Side-chain substitutions in a minibinder against a bacterial hemerythrin-like protein

The target, a bacterial hemerythrin-like domain-containing protein: MADFDTLYEQNHRIGEMANVLSFLIKDRQMCDADITCKLFFQYVNAVNEHLDLEERTLYKPLLTHSATRKLAENFLGGSAEIKRVFKQYVRHWCKNNELHIKDHQEFLDDTNKMFELIWNRIVDESEKLYPAVKKAEARAA

The starting design, an 85-residue minibinder: NERRRQFYRAFLILLELAEQELEEQIEKNPSDDLKTKLSIIRRVKAELESSEGFEAFMSLPLSDEEMEEALYEFVRVLSEIIADN

Backbone model:
């Protein structure tokens, strides 16, 4: 049975880290602060851990029903896309657990697109994924 | 005021990060200096988390721009506390 309390807590925490990072990265000097880099890696790790927990606990009952299979496949595809984007982003902007920013505006544009991608995923989870899983678990009970 | 709550949470998250970093440094190479720094961070975090700390923070007569600059100065202070330990 899915642990929605943990999933909602993860989503809330991910949003909080993005908001803090959004304040910090606007200042070029703050991007060089060790704390900013640590927070950035915690954000990436938290998103990956959240998606992994969902993969382990949410999709099986949705995939076995024709009515919800496409929903599950779409969210699993989105999860894989986010993991790919994060890996590419970290390779480009981070080295040795530090941000390496040659073009601050480009960094801001890329980072804000990533924050928007994750925020939209979090909203879709709450509005679509979690209700579908709750419904599927209620049928099994 | 949602913007002010976002700043409040930002200060708490930064204190959490400093706490975690000092805990890691103590695990690798304990010292009285590091333990003192950790104790200070924990006390400040606990005070800010309290109901009184929250209300005081939310009542600060600072603009959003002043609060953002305070956040940047806080990062500089925390970075000094955790640097080269």
């Amino acid at each position: 049975m899915a642990d929605f309390d943990t999933l909602y807590e993860q989503n809330h925490r991910i949003g909080e880290m993005a908001n803090v990072l959004s304040f910090l990265i606007k200042d070029r000097q703050m991007c060089d602060a060790d704390i900013t880099c640590k927070l950035f890696f915690q954000y990436v790790n938290a998103v990956n851990e959240h998606l992994d927990l969902e993969e382990r606990t949410l999709y099986k009952p949705l995939l076995t029903h024709s009515a919800t299979r496409k929903l599950a496949e779409n969210f699993l595809g989105g999860s894989a896309e986010i993991k790919r984007v994060f890996k590419q982003y970290v390779r480009h902007w981070c080295k040795n657990n530090e941000l390496h920013i040659k073009d601050h505006q480009e960094f801001l544009d890329d980072t804000n697109k990533m924050f928007e991608l994750i925020w939209n995923r979090i909203v879709d989870e709450s509005e679509k994924l979690y209700p579908a899983v709750k419904k599927a678990e209620a049928r099994a009970a | 005021n949602e913007r002010r709550r976002q700043f409040y949470r930002a200060f708490l998250i930064l204190l959490e990060l400093a706490e975690q970093e000092l805990e890691e440094q103590i695990e690798k190479n304990p010292s009285d200096d590091l333990k003192t720094k950790l104790s200070i961070i924990r006390r400040v975090k606990a005070e800010l988390e309290s109901s009184e700390g929250f209300e005081a923070f939310m009542s600060l007569p600072l603009s959003d721009e002043e609060m953002e600059e305070a956040l940047y100065e806080f990062v500089r202070v925390l970075s000094e506390i955790i640097a080269d330990n």

The site was mostly helical. It included the target's nonpolar V20, F23, L24, M30, I35 and L39, along with polar and charged residues such as R13, E16, K26, D34, K38 and Q42. The binder faced it with helices 1 and 4.

Every structure and outcome described here was computed, and none was measured. Each variant was made from the best design so far, called the reference, and compared with it.

1. The first variant changed F to M at binder position 7, in helix 1, where the ring rested against the target's F23. Predicted affinity was essentially unchanged, and the starting design remained the reference. Methionine also reached F23, suggesting that this contact did not require an aromatic ring.

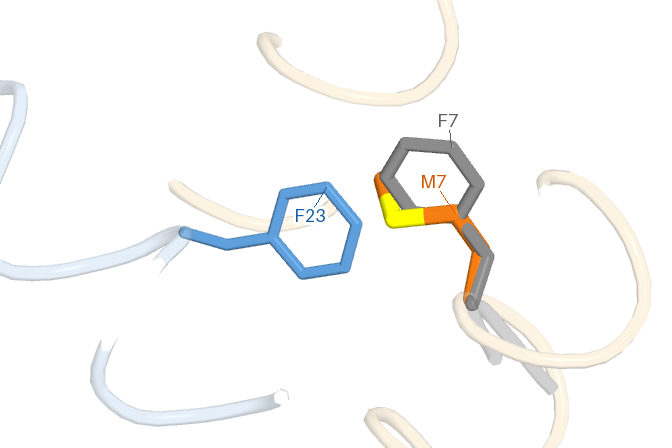
F to M at position 7 beside the target's F23, with the old side chain in gray, the new one in orange and target residues in blue. Dashes in these pictures mark polar contacts in a single prediction; the description keeps to bonds found in a majority of the models.

2. In helix 1, L to Y at position 14 replaced a leucine that only grazed the target's L24 and I35. Computed binding went down sharply. No reliable bound arrangement emerged, so the new contacts were unknown, but a large ring with a polar hydroxyl may have fitted poorly in this nonpolar space.

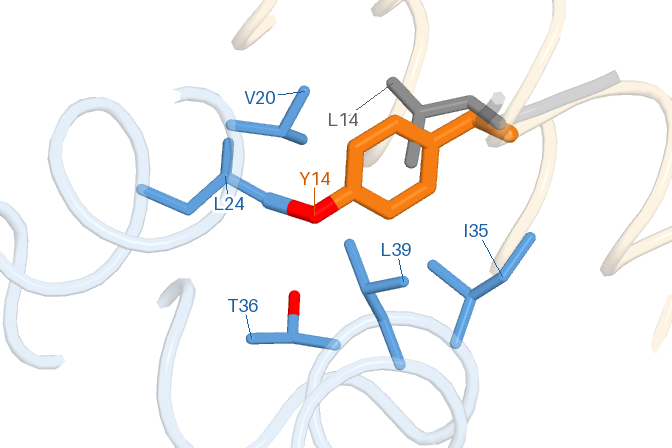
L to Y at position 14, with the target's V20, L24, I35, T36 and L39.

3. In helix 4, E to W at position 68 replaced a glutamate that formed a salt bridge with the target's K26. The substitution was computed to be unfavorable. Tryptophan lay against the target's F23 and M30, but the salt bridge was gone and the binder's F7 and L71 both lost F23. Despite new hydrogen bonds elsewhere, the bulky ring may have cost more by displacing its neighbors than it added.

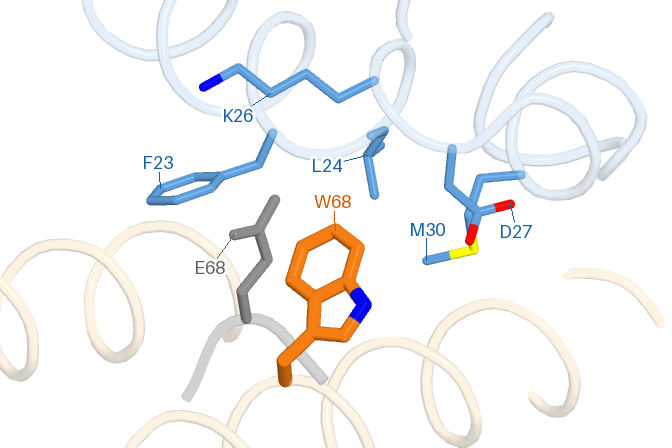
E to W at position 68, with the target's F23, L24, K26, D27 and M30.

4. L to V at position 17 shortened a helix 1 side chain that touched the target's L39 and Q42. Predicted affinity rose, and this variant became the reference. Valine kept both partners and added the target's I35 and K38. The binder's V75 reached the target's L24, and its S79 hydrogen-bonded to the target backbone at D34 and I35, although its E68 lost the bridge to K26. The smaller residue probably let the helices settle more snugly against the site.

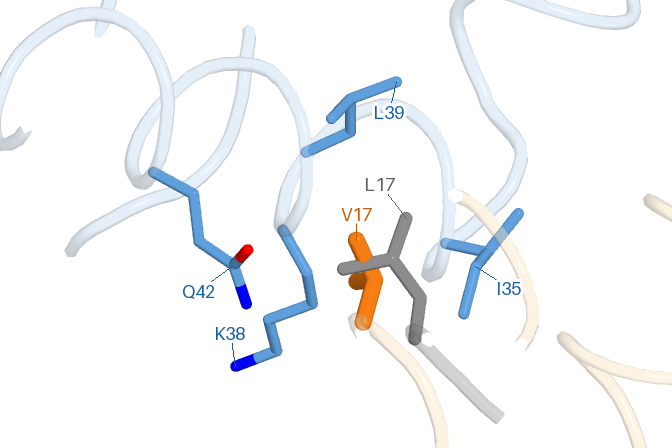
L to V at position 17, with the target's I35, K38, L39 and Q42.

5. The binder's Y72, in helix 4, lay against the target's F23, L24, D27 and M30. Changing Y to W at position 72 was expected to hurt binding. Tryptophan touched the same residues, while the binder's V75 lost the target's L24. The wider ring may have disturbed neighboring packing without finding anything new.

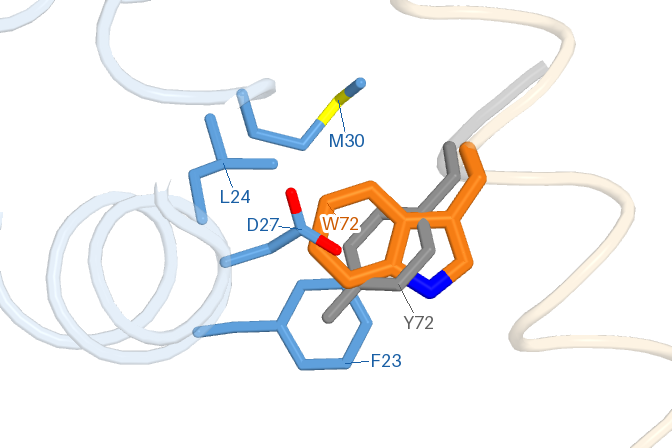
Y to W at position 72, with the target's F23, L24, D27 and M30.

6. Further along helix 4, V to F at position 75 enlarged a residue nestled among the target's L24, M30 and I35. Computed binding went down. Phenylalanine kept these partners and added the target's A33, but the binder's A10, V17 and Y72 lost the target's V20, Q42 and L24, respectively. Losses on both helices suggested that the ring shifted the whole binder.

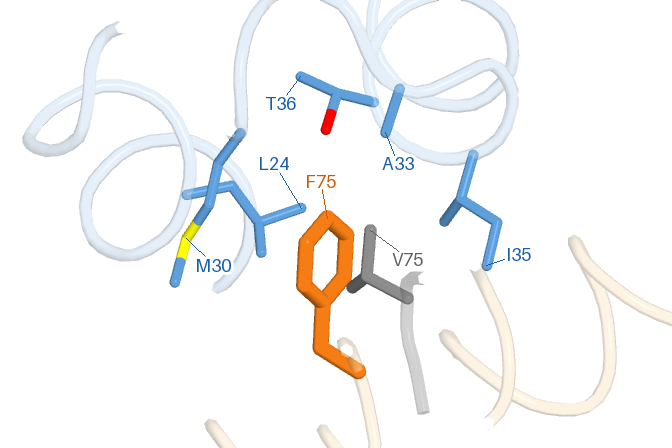
V to F at position 75, with the target's L24, M30, A33, I35 and T36.

7. A to K at position 70 altered a helix 4 residue with no consistent contact with the target. The substitution was computed to be neutral, and it was not kept. Lysine found no lasting partner either, which probably explained why its length and charge were tolerated.

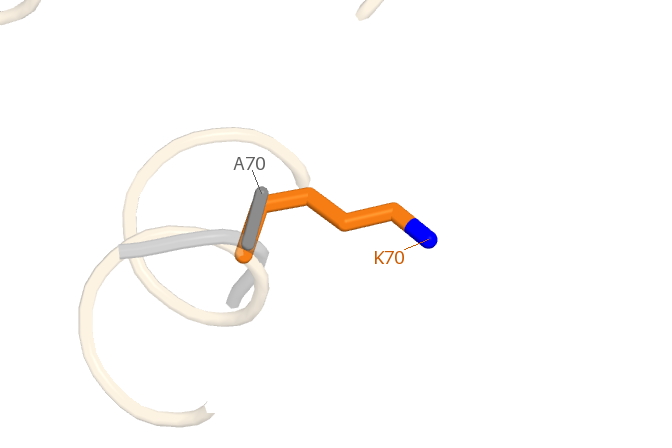
A to K at position 70, with no target residue near enough to be drawn.

8. The binder's I13, in helix 1, touched the target's E16, M17, V20 and L39. With I to K at position 13, predicted affinity fell. Lysine formed a salt bridge with that E16 and still met the other residues, but the binder's V17 lost the target's K38 and Q42, and its S79 lost the hydrogen bond to D34. The ion pair apparently did not repay the cost of putting a charge in a largely nonpolar spot.

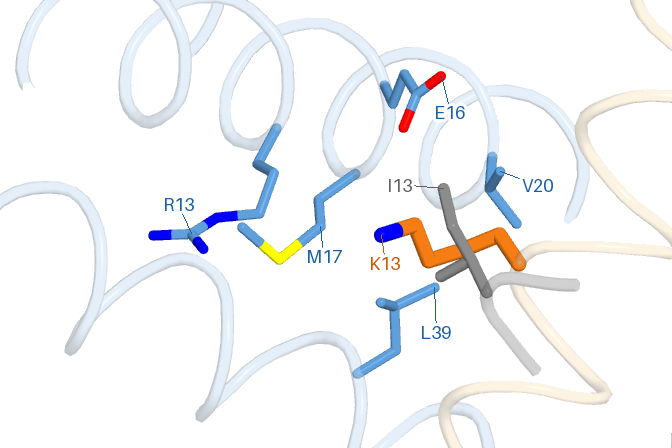
I to K at position 13, with the target's R13, E16, M17, V20 and L39.

9. Q to N at position 20 trimmed a helix 1 residue that hydrogen-bonded to the target's Q42. Computed binding held steady, and the reference stayed. Asparagine preserved the bond and also leaned against Q42, so either amide seemed adequate.

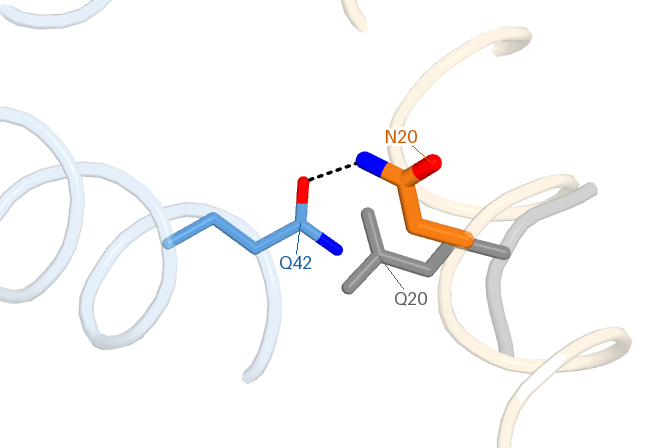
Q to N at position 20, with the target's Q42.

10. In helix 1, A to D at position 10 replaced a methyl group resting on the target's V20. This was computed to be unfavorable. Aspartate still touched that valine, but a carboxylate there would likely shed water without gaining a polar partner. Aspartate also tends to weaken helices.

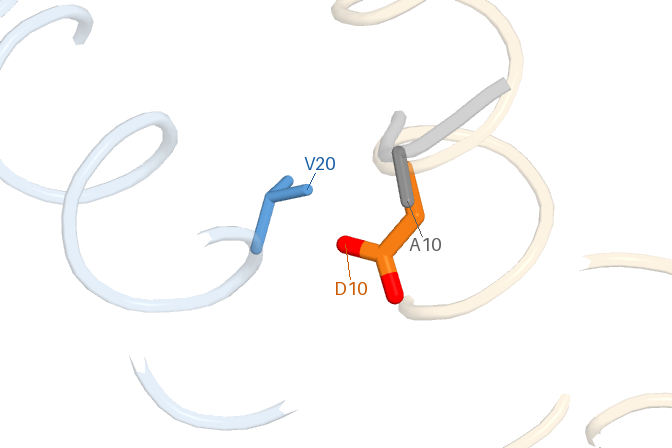
A to D at position 10, with the target's V20.

11. In the reference, the binder's E68 now lay against the target's F23. E to Q at position 68 left predicted affinity about level and was not adopted. Glutamine only brushed F23, and the result suggested that the negative charge contributed little at this stage.

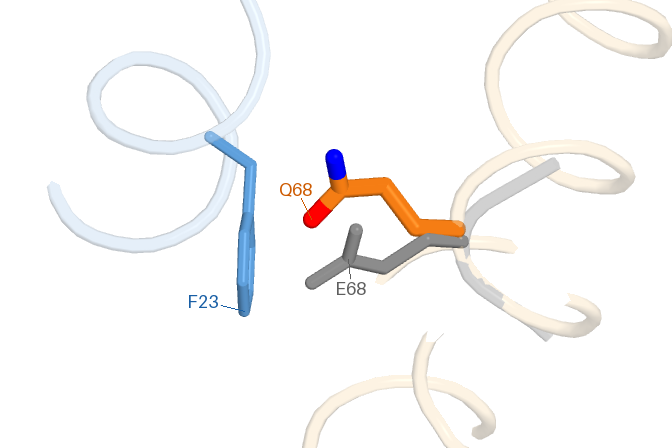
E to Q at position 68, with the target's F23.

12. I to H at position 13 again replaced the isoleucine that met the target's E16, M17, V20 and L39. Predicted affinity fell steeply. Histidine retained only V20, the binder's V17 lost the target's L39 and Q42, and its S79 again lost the bond to D34. A flat, polar ring probably covered this patch even less well than lysine's flexible hydrocarbon stem.

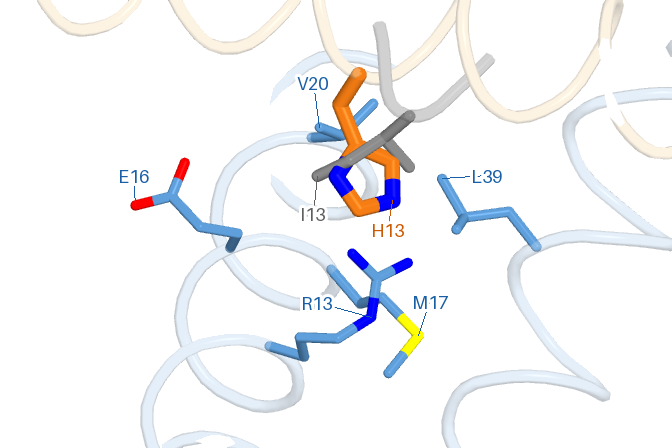
I to H at position 13, with the target's R13, E16, M17, V20 and L39.

13. A to G at position 18 removed a helix 1 methyl group at the fringe of the target's I35. The substitution was expected to hurt binding. Glycine remained in marginal contact with I35, while the binder's S79 lost its hydrogen bond to the target's D34 backbone. The local contacts explained little, but glycine's flexibility may have loosened the helix.

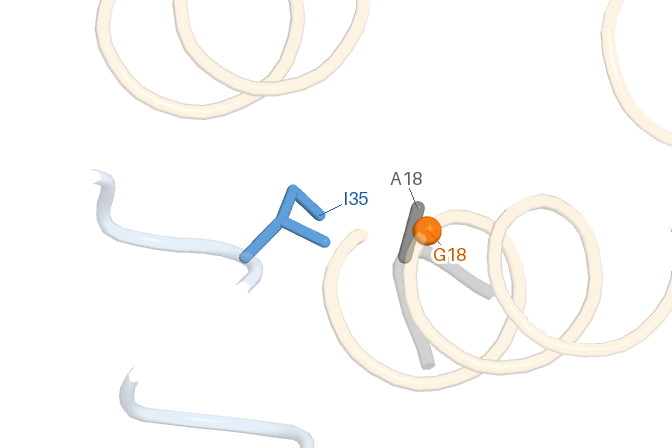
A to G at position 18, with the target's I35.

14. The binder's L78, in helix 4, sat against the target's I35. After L to K at position 78, computed binding went down by a wide margin. Lysine still reached I35, but the binder's S79 and I82 lost the target's D34, and its V17 lost Q42. The binder's E68 regained its bridge to the target's K26, apparently too little to offset a charge placed against a hydrophobic side chain.

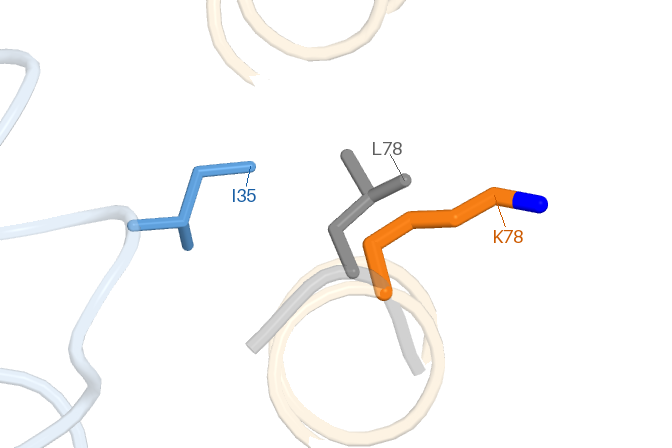
L to K at position 78, with the target's I35.

15. R to E at position 9 reversed the charge of a helix 1 residue that lay along the target's E16 and formed a salt bridge with it. The reversal was computed to be unfavorable. Two negative side chains now stood close together, so repulsion had probably replaced attraction.

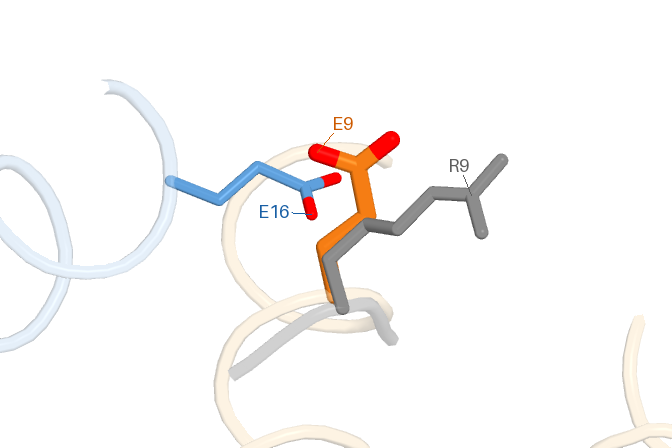
R to E at position 9, with the target's E16.

16. E to M at position 68 replaced the glutamate lying against the target's F23. Computed binding went up, and this variant, which retained V17, became the reference. Methionine kept the F23 contact, the binder's Q6 gained one, and its L71 reached the target's L24, although V17 lost K38. A flexible nonpolar chain plausibly suited the aromatic ring better than polar glutamate or glutamine, without tryptophan's bulk.

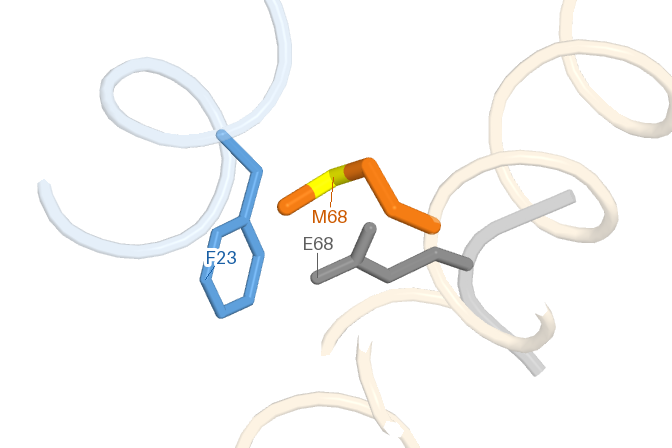
E to M at position 68, with the target's F23.

17. The binder's V17 now touched the target's I35 and L39. V to W at position 17 was expected to hurt binding. Tryptophan kept only I35, while the binder's A10 and L14 lost the target's V20 and its L71 lost L24. Together with the earlier shift from leucine to valine, this suggested that bulk here held the binder off the surface.

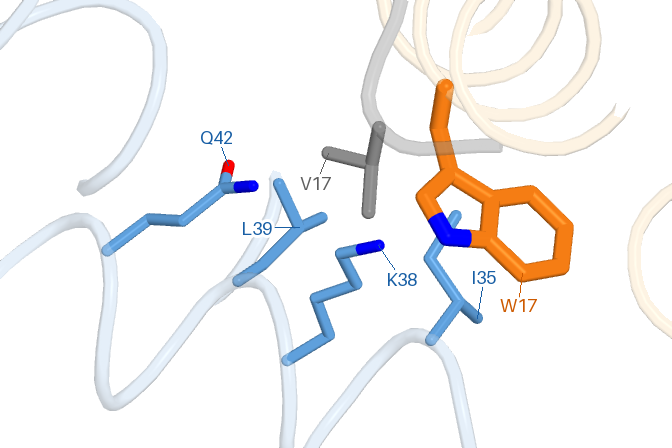
V to W at position 17, with the target's I35, K38, L39 and Q42.

18. A to V at position 18 enlarged the alanine that skimmed the target's I35. Predicted affinity hardly moved, and the reference was retained. Valine made fuller contact with I35, but the binder's L14, V75 and S79 lost theirs, so the gain and losses may have canceled.

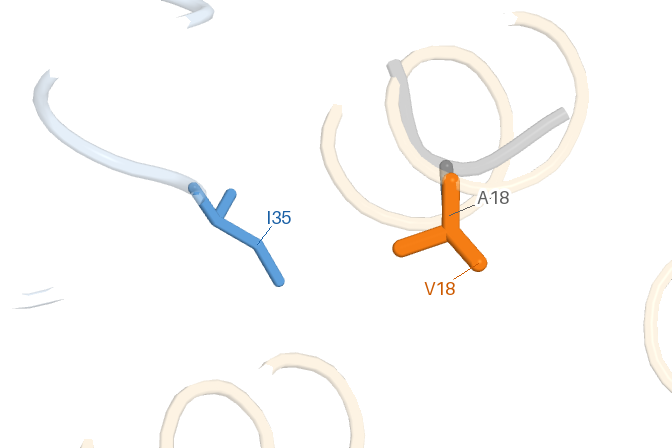
A to V at position 18, with the target's I35.

The best design overall carried L to V at position 17 and E to M at position 68. Its interface was modeled with confidence, and its predicted affinity was far above that of the start.

Its sequence: NERRRQFYRAFLILLEVAEQELEEQIEKNPSDDLKTKLSIIRRVKAELESSEGFEAFMSLPLSDEEMMEALYEFVRVLSEIIADN

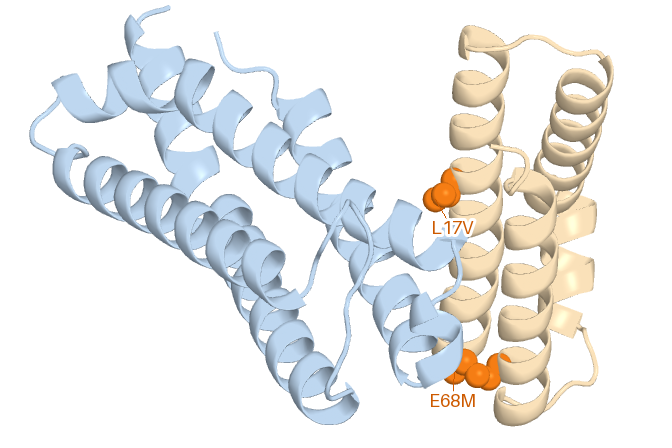
The final complex, with the target in pale blue, the binder in pale orange and the side chains that differ from the start as orange spheres.

For this target, the predictions favored closely fitted nonpolar side chains along both binder helices. On helix 1, these were a small A10 against the target's V20, I13 over V20 and L39, L14 between V20 and I35, and a compact V17 against I35 and L39. On helix 4, they were a flexible M68 on the target's F23, Y72 and V75 around L24 and M30, and L78 on I35. The binder's L71 and I82 added further packing but were never varied.

Polar residues were favored at the rim, with a positive residue at binder position 9 facing the target's E16 and either amide at position 20 facing Q42. Untested salt bridges also joined the binder's E16 and E21 to the target's R13 and K38. Methionine at 7, valine at 18 and lysine at 70 were tolerated. The predictions argued against larger aromatic rings at binder positions 14, 17, 68, 72 and 75, charges at 10, 13 and 78, histidine at 13, an acid at 9 and glycine at 18. Overall, they favored side chains that let their neighbors stay seated on the target over ones that simply reached more of it.